Target, a hemerythrin-like domain-containing protein from Rhodanobacter denitrificans: MKLTALLRDQHVRMHRLLAEVQQLGIRKEAGRERLRQLRALIVEHLRHEDAEFYPALQRNAATQELAHTYANEMRQLSAEILGFFDTWQHGGDTLAFGRHYGRLLGLLNRRWAGEEIRLYPAYDQHCRRSDAA

Starting binder, a nanobody (VHH): QVQLQESGGGLVQPGGSLRLSCAASGTIANMIQLGWYRQAPGKERELVASIFRDDFTLYAESVEGRFTISRDNVKNTLYLQMNSLKPEDTAMYYCRDVVSNSWGQGTQVTVSS

Predicted starting complex, target first:
């Protein structure tokens, strides 16, 4: 399986979990369970990016500037994402959750679109391993 | 579940223009992210352009400056204006509501001499 196909599939699954959290809310255990599943998936997603995806982009002259920009943004976004889960994993005020969720959703959607439209195609074009030794 | 239907594809000469339309069963103004994707034979489906609820847009490098994504909330329609078409733009084009993961059936664009 192609790495960028895996990463795109994870984005689809994360969109679904985000929608389920919004629909269920954090006052219901079902909603909090979806939030935990989303956190686990985001952590897995970031692990794949850090272990394989970004190192390959950073080693390639054609992609290293793009990778540097996206990696810097992801470090800040990762802290905000994990802080969001730490804040709400046990429930809380519905209005405060809704405001924080809306802001995070906007950041994630724009980030993931940027990855899919620019970053992942750059990886596929320049960094995909061939069978060349 | 959102239902989407593309139209406006066809056969066009290199350098020509087409405008694709996507009609939706849900209210487009409420959709957080809409996108146009394309799939050429033997290739994976790729994101071409995306528009967000706040009208922020993103474009694939290969189409930037030539394609414009837009929406008309009154007509409840998503558009892709494609100018300066090239043979490599030949593909089946799909609209998508990204958050619901809803896809249209596609409209064929063929750019040939």
């Amino acid at each position: 399986m192609k790495l960028t196909a895996l990463l795109r599939d994870q984005h689809v699954r994360m969109h679904r979990l985000l929608a389920e959290v919004q629909q269920l809310g954090i006052r219901k255990e079902a909603g909090r369970e979806r939030l935990r599943q989303l956190r686990a998936l985001i952590v897995e997603h970031l692990r794949h990016e850090d272990a394989e995806f970004y190192p390959a982009l950073q080693r390639n002259a054609a992609t290293q500037e793009l990778a540097h920009t996206y990696a810097n943004e992801m470090r800040q976004l990762s802290a905000e994402i994990l802080g969001f889960f730490d804040t709400w994993q046990h429930g809380g005020d519905t209005l405060a959750f809704g405001r924080h969720y809306g802001r995070l959703l906007g950041l994630l959607n724009r980030r993931w679109a940027g990855e899919e439209i620019r970053l992942y195609p750059a990886y596929d074009q320049h960094c995909r391993r061939s069978d060349a030794a | 579940q959102v239902q989407l239907q593309e139209s406006g594809g066809g056969l066009v000469q290199p350098g020509g223009s087409l405008r694709l339309s996507c009609a939706a069963s849900g209210t487009i103004a409420n959709m957080i992210q809409l996108g146009w994707y394309r799939q050429a034979p033997g290739k994976e489906r790729e994101l071409v352009a995306s528009i967000f609820r706040d009208d922020f847009t993103l474009y694939a490098e290969s189409v930037e400056g030539r394609f414009t994504i837009s929406r008309d909330n009154v007509k409840n329609t998503l558009y892709l204006q494609m100018n300066s078409l090239k043979p490599e733009d030949t593909a089946m084009y799909y609209c998508r509501d990204v958050v619901s993961n809803s896809w249209g059936q596609g409209t064929q664009v063929t750019v040939s001499s």

The site was mostly helical. With each chain numbered sequentially, binder I32 lay against target L105, while binder F52, F56 and L58 in CDR2 covered target N109, R110 and A113. In CDR3, V98 and N101 met target H15 and V12. Framework L47 and A60 rested on target I117, E44 and E64 formed salt bridges with target K2 and R118, and the binder's Y59 backbone hydrogen-bonded to R118. All structures here were modelled, so every effect on binding is a prediction, not a measurement.

Trial 1, Q33Y+L58S, gave a poorer predicted binder than the start. Binder Q33, in CDR1, had grazed target H15, N109 and A113, and binder L58 had rested on A113. The variant could not be placed reliably, so the effects of added bulk at 33 and a smaller side chain at 58 stayed unresolved.

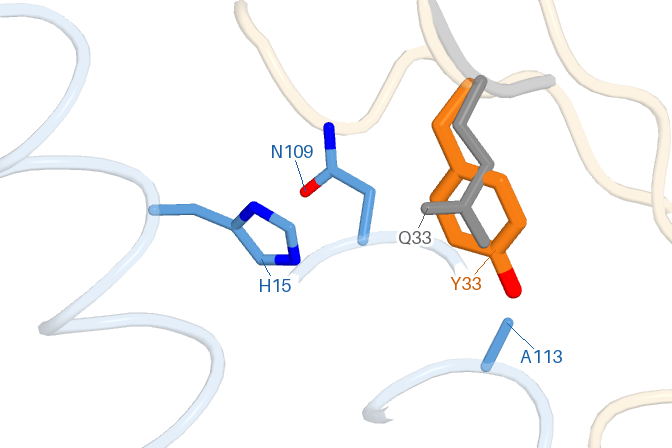
Q33Y near target H15, N109 and A113, with the variant laid onto the earlier pose (old side chain gray, new orange, target blue). Throughout, dashed lines are the polar contacts of just the one model drawn; the discussion ignores those that don't recur across predictions.

In trial 2, Q33R+F52Q, computed binding went up sharply. Binder R33 hydrogen-bonded to target H15 and N109 and packed against N109 and A113. Binder Q52 kept the phenylalanine's contact with target N109 and R110, lost A113 and added a hydrogen bond to the R110 backbone. The new polar contacts plausibly helped, though neither mutation could be credited alone. This design became the incumbent.

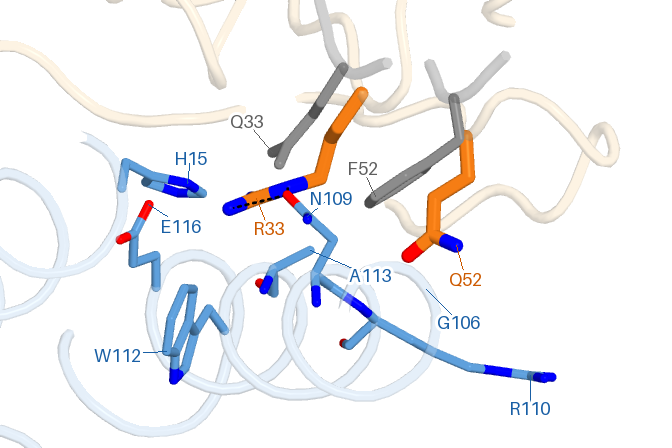
Q33R+F52Q among target H15, N109, R110 and A113.

Trial 3, Q52N+V99Y, was far inferior by the score. The nanobody adopted a different pose, and its shorter N52 lost target N109 and R110. Binder V99 had only brushed target H15 and N109, whereas Y99 lay against target V43, L46, R47 and D50 and hydrogen-bonded to D50. That patch apparently did not compensate for the original one.

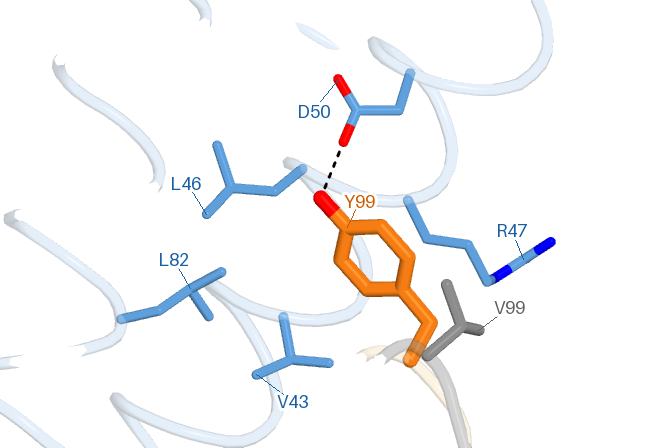
V99Y with target V43, L46, R47 and D50, the old binder laid onto the new pose.

With I32T+Y59R in trial 4, the modelled interface deteriorated greatly. Binder T32 scarcely reached target L105 and N109, where isoleucine had packed, and binder R59 lacked the backbone hydrogen bond to target R118. Binder R33 also lost its bond to target N109. Either mutation could have been responsible.

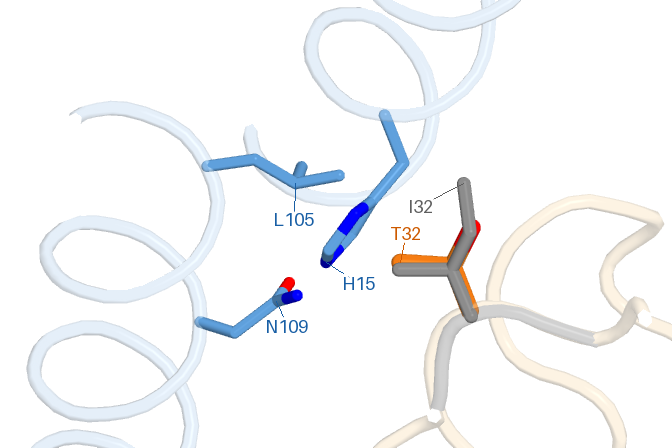
I32T beside target H15, L105 and N109, the old binder laid onto the new pose.

Trial 5, V98F, was predicted to be very harmful. Binder V98 had sat against target H15, and with phenylalanine no dependable binding mode emerged. The ring was probably too large for the space.

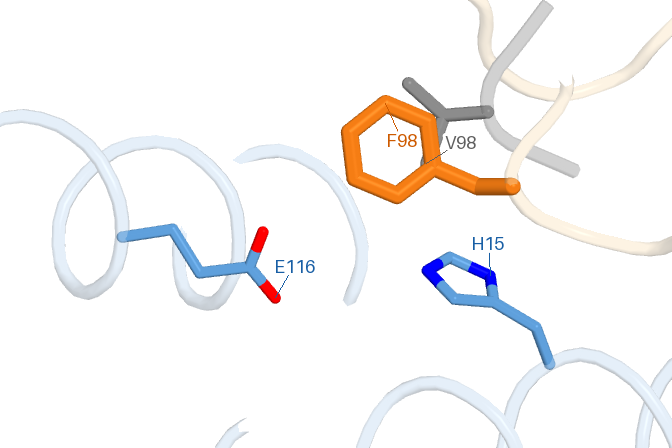
V98F near target H15 and E116.

Trial 6, V98E, sent computed binding steeply down. Packing against target H15 gave way to a carboxylate close to target E116, suggesting charge repulsion. Binder I32 and L58 also lost their packing with target N109 and I117, respectively.

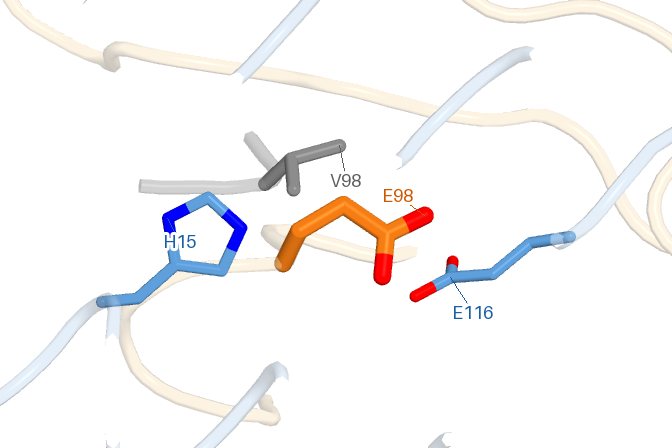
V98E beside target H15 and E116.

Y59P, in trial 7, made a much poorer predicted binder. The backbone of binder Y59 had hydrogen-bonded to target R118, and the variant had no convincing placement. Proline restricts the main chain and removes its amide hydrogen, which may have distorted this segment.

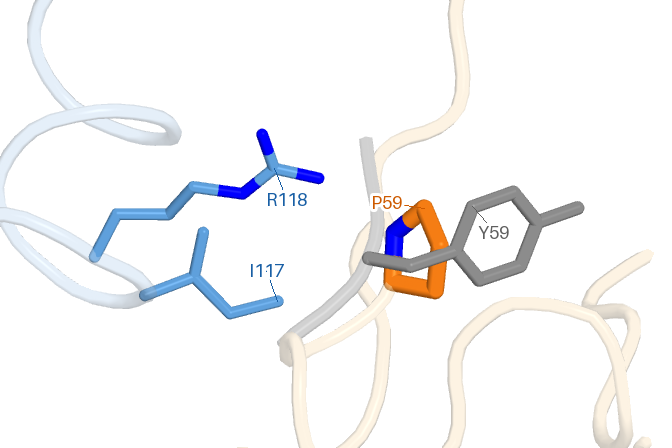
Y59P next to target I117 and R118.

In trial 8, F56A, the modelled interface deteriorated markedly. The binder's ring had lain against target R110, which alanine hardly reached, and binder R33 lost its hydrogen bonds to target H15 and N109. An aromatic face suits arginine's long chain and flat charged tip, and may have steadied the neighboring contacts too.

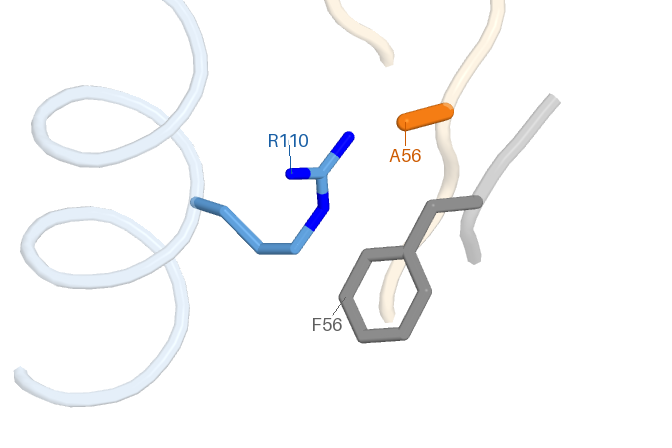
F56A beside target R110.

Trial 9, R33I+S50I, was predicted to be strongly harmful. Isoleucine could not reproduce binder R33's hydrogen bonds to target H15 and N109, and it added bulk where binder S50 had skimmed target A113 and I117. The resulting complex was too uncertain to show which mattered.

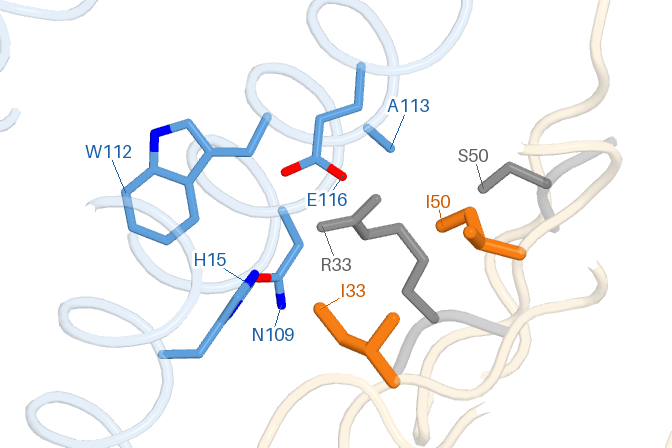
R33I+S50I with target H15, N109, W112, A113 and E116.

Trial 10, I32D+R33E, was inferior by the score. Binder D32 made only glancing contact with target L105 and N109, and binder E33 lacked arginine's hydrogen bonds to target H15 and N109. An acid seemed a poor partner for the target's leucine, although its effect was not isolated.

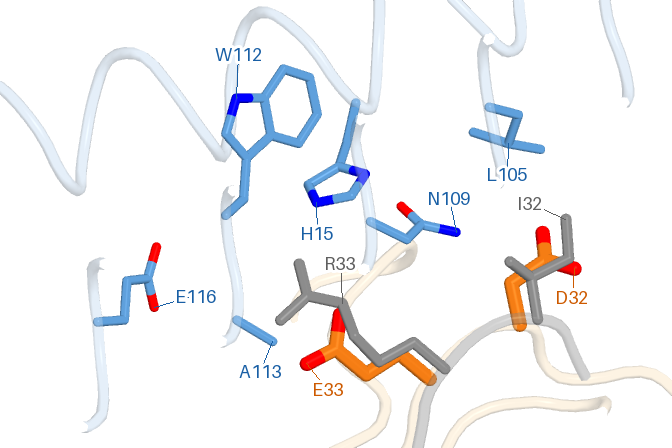
I32D+R33E among target H15, L105, N109 and A113.

With Q52L in trial 11, the modelled interface improved. Binder L52 still packed against target N109 and R110 but gave up the hydrogen bond to the R110 backbone, suggesting that nonpolar fit mattered more here. Elsewhere, the binder's I32 backbone replaced R33 in hydrogen-bonding to target N109, its V99 replaced V98 on target H15, and its E44 gained a salt bridge with target R128. The new incumbent carried R33 and L52.

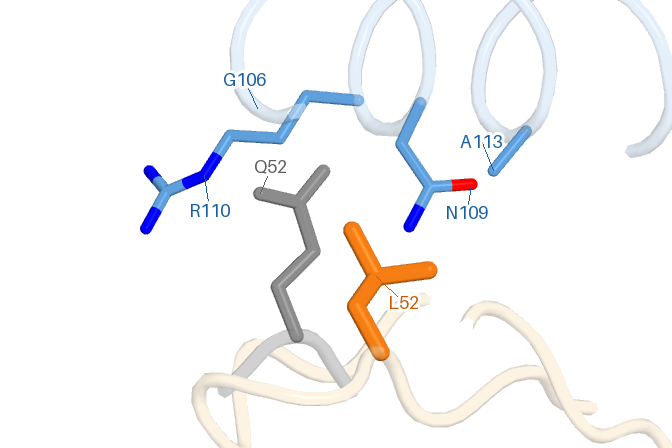
Q52L with target G106, N109, R110 and A113.

In trial 12, D54S+L58R, computed binding went down substantially. Binder D54 had formed a salt bridge with target R110, and binder L58 had covered target A113 and I117. No trustworthy pose remained, perhaps because the salt bridge was removed, because a charge faced a nonpolar patch, or both.

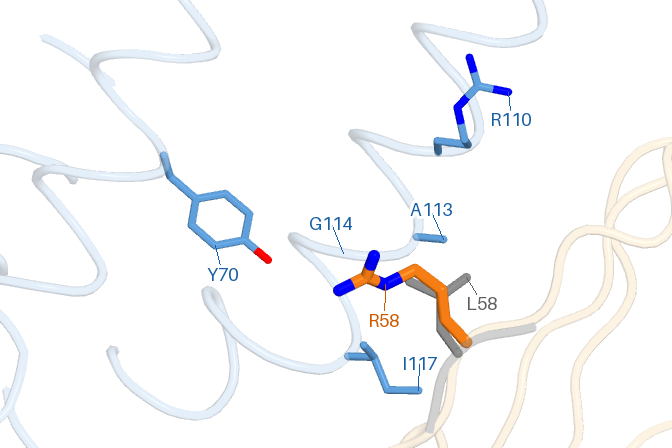
L58R near target R110, A113, G114 and I117.

Trial 13, R33L, produced a far poorer predicted binder. In the incumbent, R33 packed against target N109, W112 and A113, hydrogen-bonded to the W112 backbone and formed a salt bridge with target E116. Leucine could supply neither polar interaction, a likely reason the variant found no reliable seat.

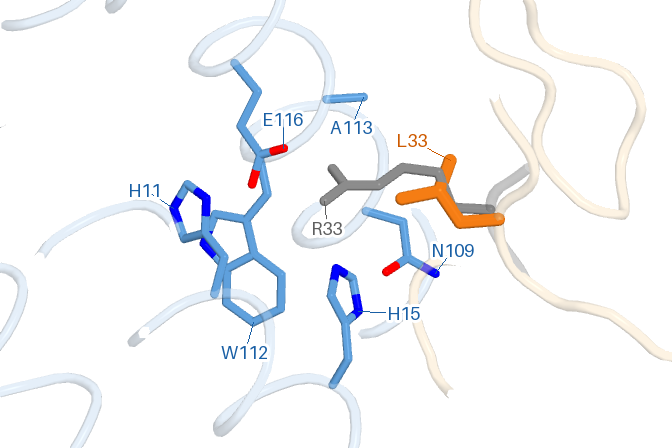
R33L among target H15, N109, W112, A113 and E116.

Trial 14, R33N, was predicted to be helpful. Binder N33 gave up target W112, A113 and E116, but both packed against and hydrogen-bonded to target N109. Binder R53 gained a hydrogen bond to the target's G102 backbone, and binder V98 returned to target H15, though some other contacts lapsed. Set beside R33L, this suggested that position 33 needed well-placed hydrogen bonding more than positive charge. The incumbent now carried N33 and L52.

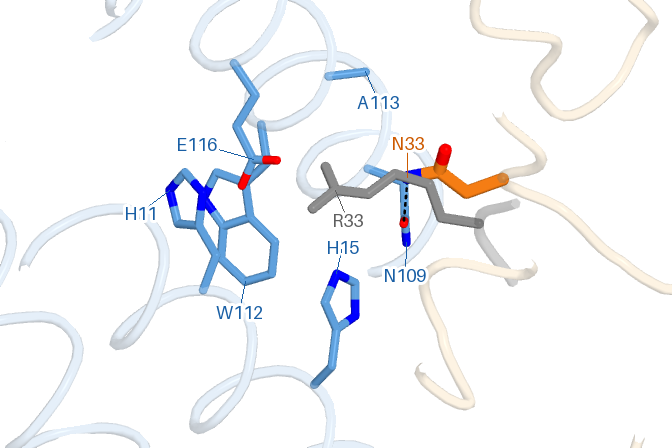
R33N among target H15, N109, W112, A113 and E116.

V98T, in trial 15, was greatly inferior by the score. Binder T98 lost target H15 and made no consistent contact in its place, and binder R53 lost its bond to target G102. Threonine is close to valine in shape, so the added polarity was the likely cause.

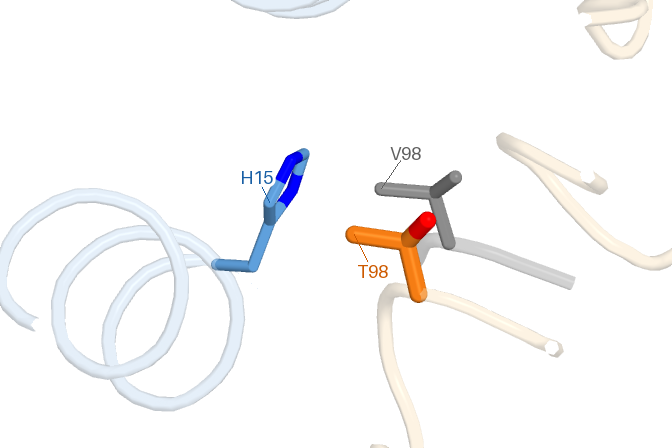
V98T beside target H15.

Trial 16, Y59N, was predicted to be harmless, leaving computed binding about level. Binder N59 kept the backbone hydrogen bond to target R118, so the tyrosine ring appeared dispensable. The incumbent retained Y59.

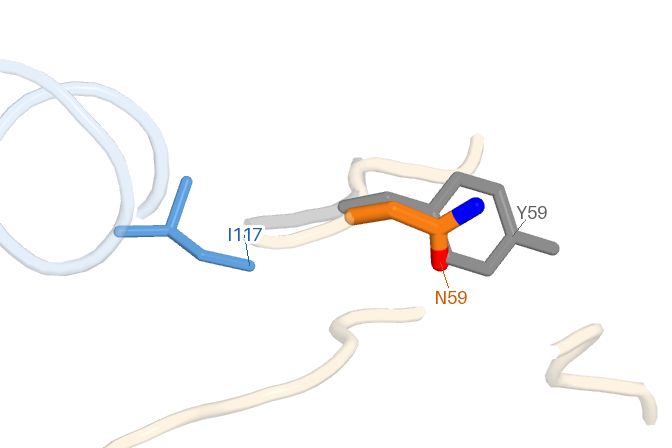
Y59N near target I117.

With R96E+N101F in trial 17, the modelled interface deteriorated severely. Both binder residues had lightly touched target V12, and R96 also bordered target E116. The variant's placement was uncertain. Repulsion between binder E96 and target E116 was possible, but such faint contacts did not explain so large a loss.

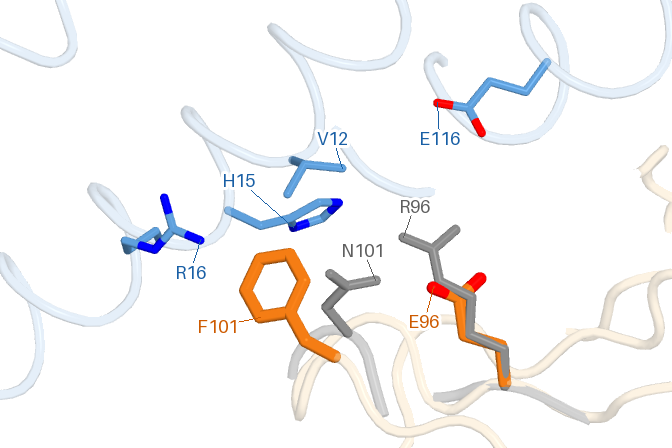
R96E+N101F near target V12, H15, R16 and E116, the variant laid onto the earlier pose.

Trial 18, L52F+L58K, gave a much poorer predicted binder. Binder L52 had rested on target R110 and A113, and binder L58 on target A113 and I117, but the variant had no well-defined pose. Since the starting design had accommodated F52, lysine on the nonpolar patch was the stronger suspect, though it was not tested alone.

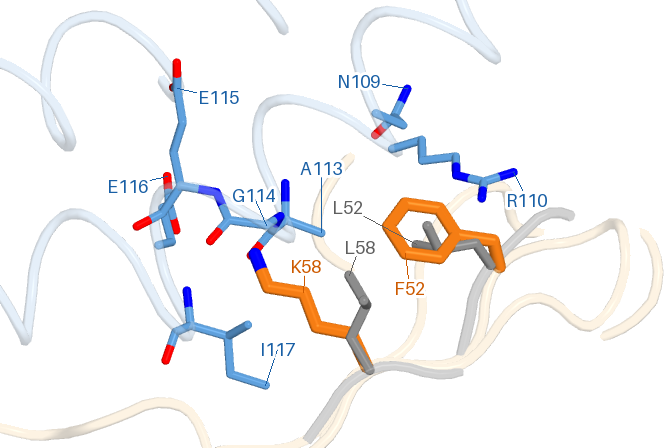
L52F+L58K near target N109, R110, A113 and I117, the variant laid onto the earlier pose.

The best design came from trial 14, differed from the start by Q33N+F52L, and was a far better predicted binder: QVQLQESGGGLVQPGGSLRLSCAASGTIANMINLGWYRQAPGKERELVASILRDDFTLYAESVEGRFTISRDNVKNTLYLQMNSLKPEDTAMYYCRDVVSNSWGQGTQVTVSS

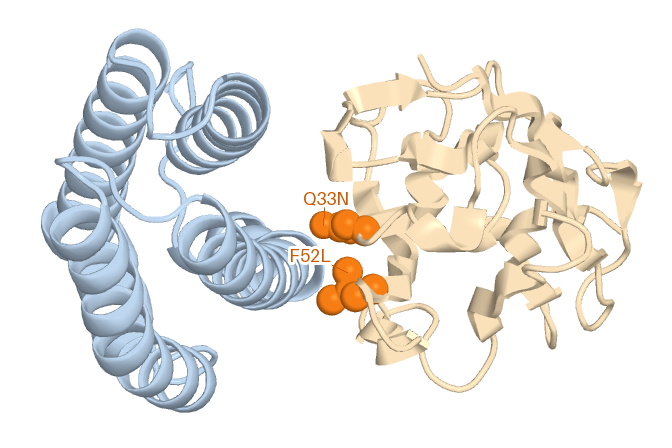
The final complex, with the target pale blue, the binder pale orange and the side chains changed by Q33N+F52L as orange spheres.

Against this target, the predictions favored nonpolar packing around a hydrogen bond to target N109. Binder position 33 did best with asparagine, followed by arginine, and position 52 with leucine against target R110 and A113. They also favored keeping the binder's aromatic F56 on target R110 and its small, nonpolar V98 on target H15. Hydrophobic binder residues I32, on target L105, and L58, on target A113 and I117, looked worth keeping, although they were changed only in paired mutations. Binder position 59 appeared to need a backbone able to bond to target R118 more than any ring, while the binder's untested E44 and E64 supplied salt bridges to target K2 and R118.

The predictions disfavored leucine at binder position 33, alanine at 56, proline at 59, and bulky, acidic or polar replacements at 98. With less certainty, they also argued against polar or charged side chains at 32 and 58.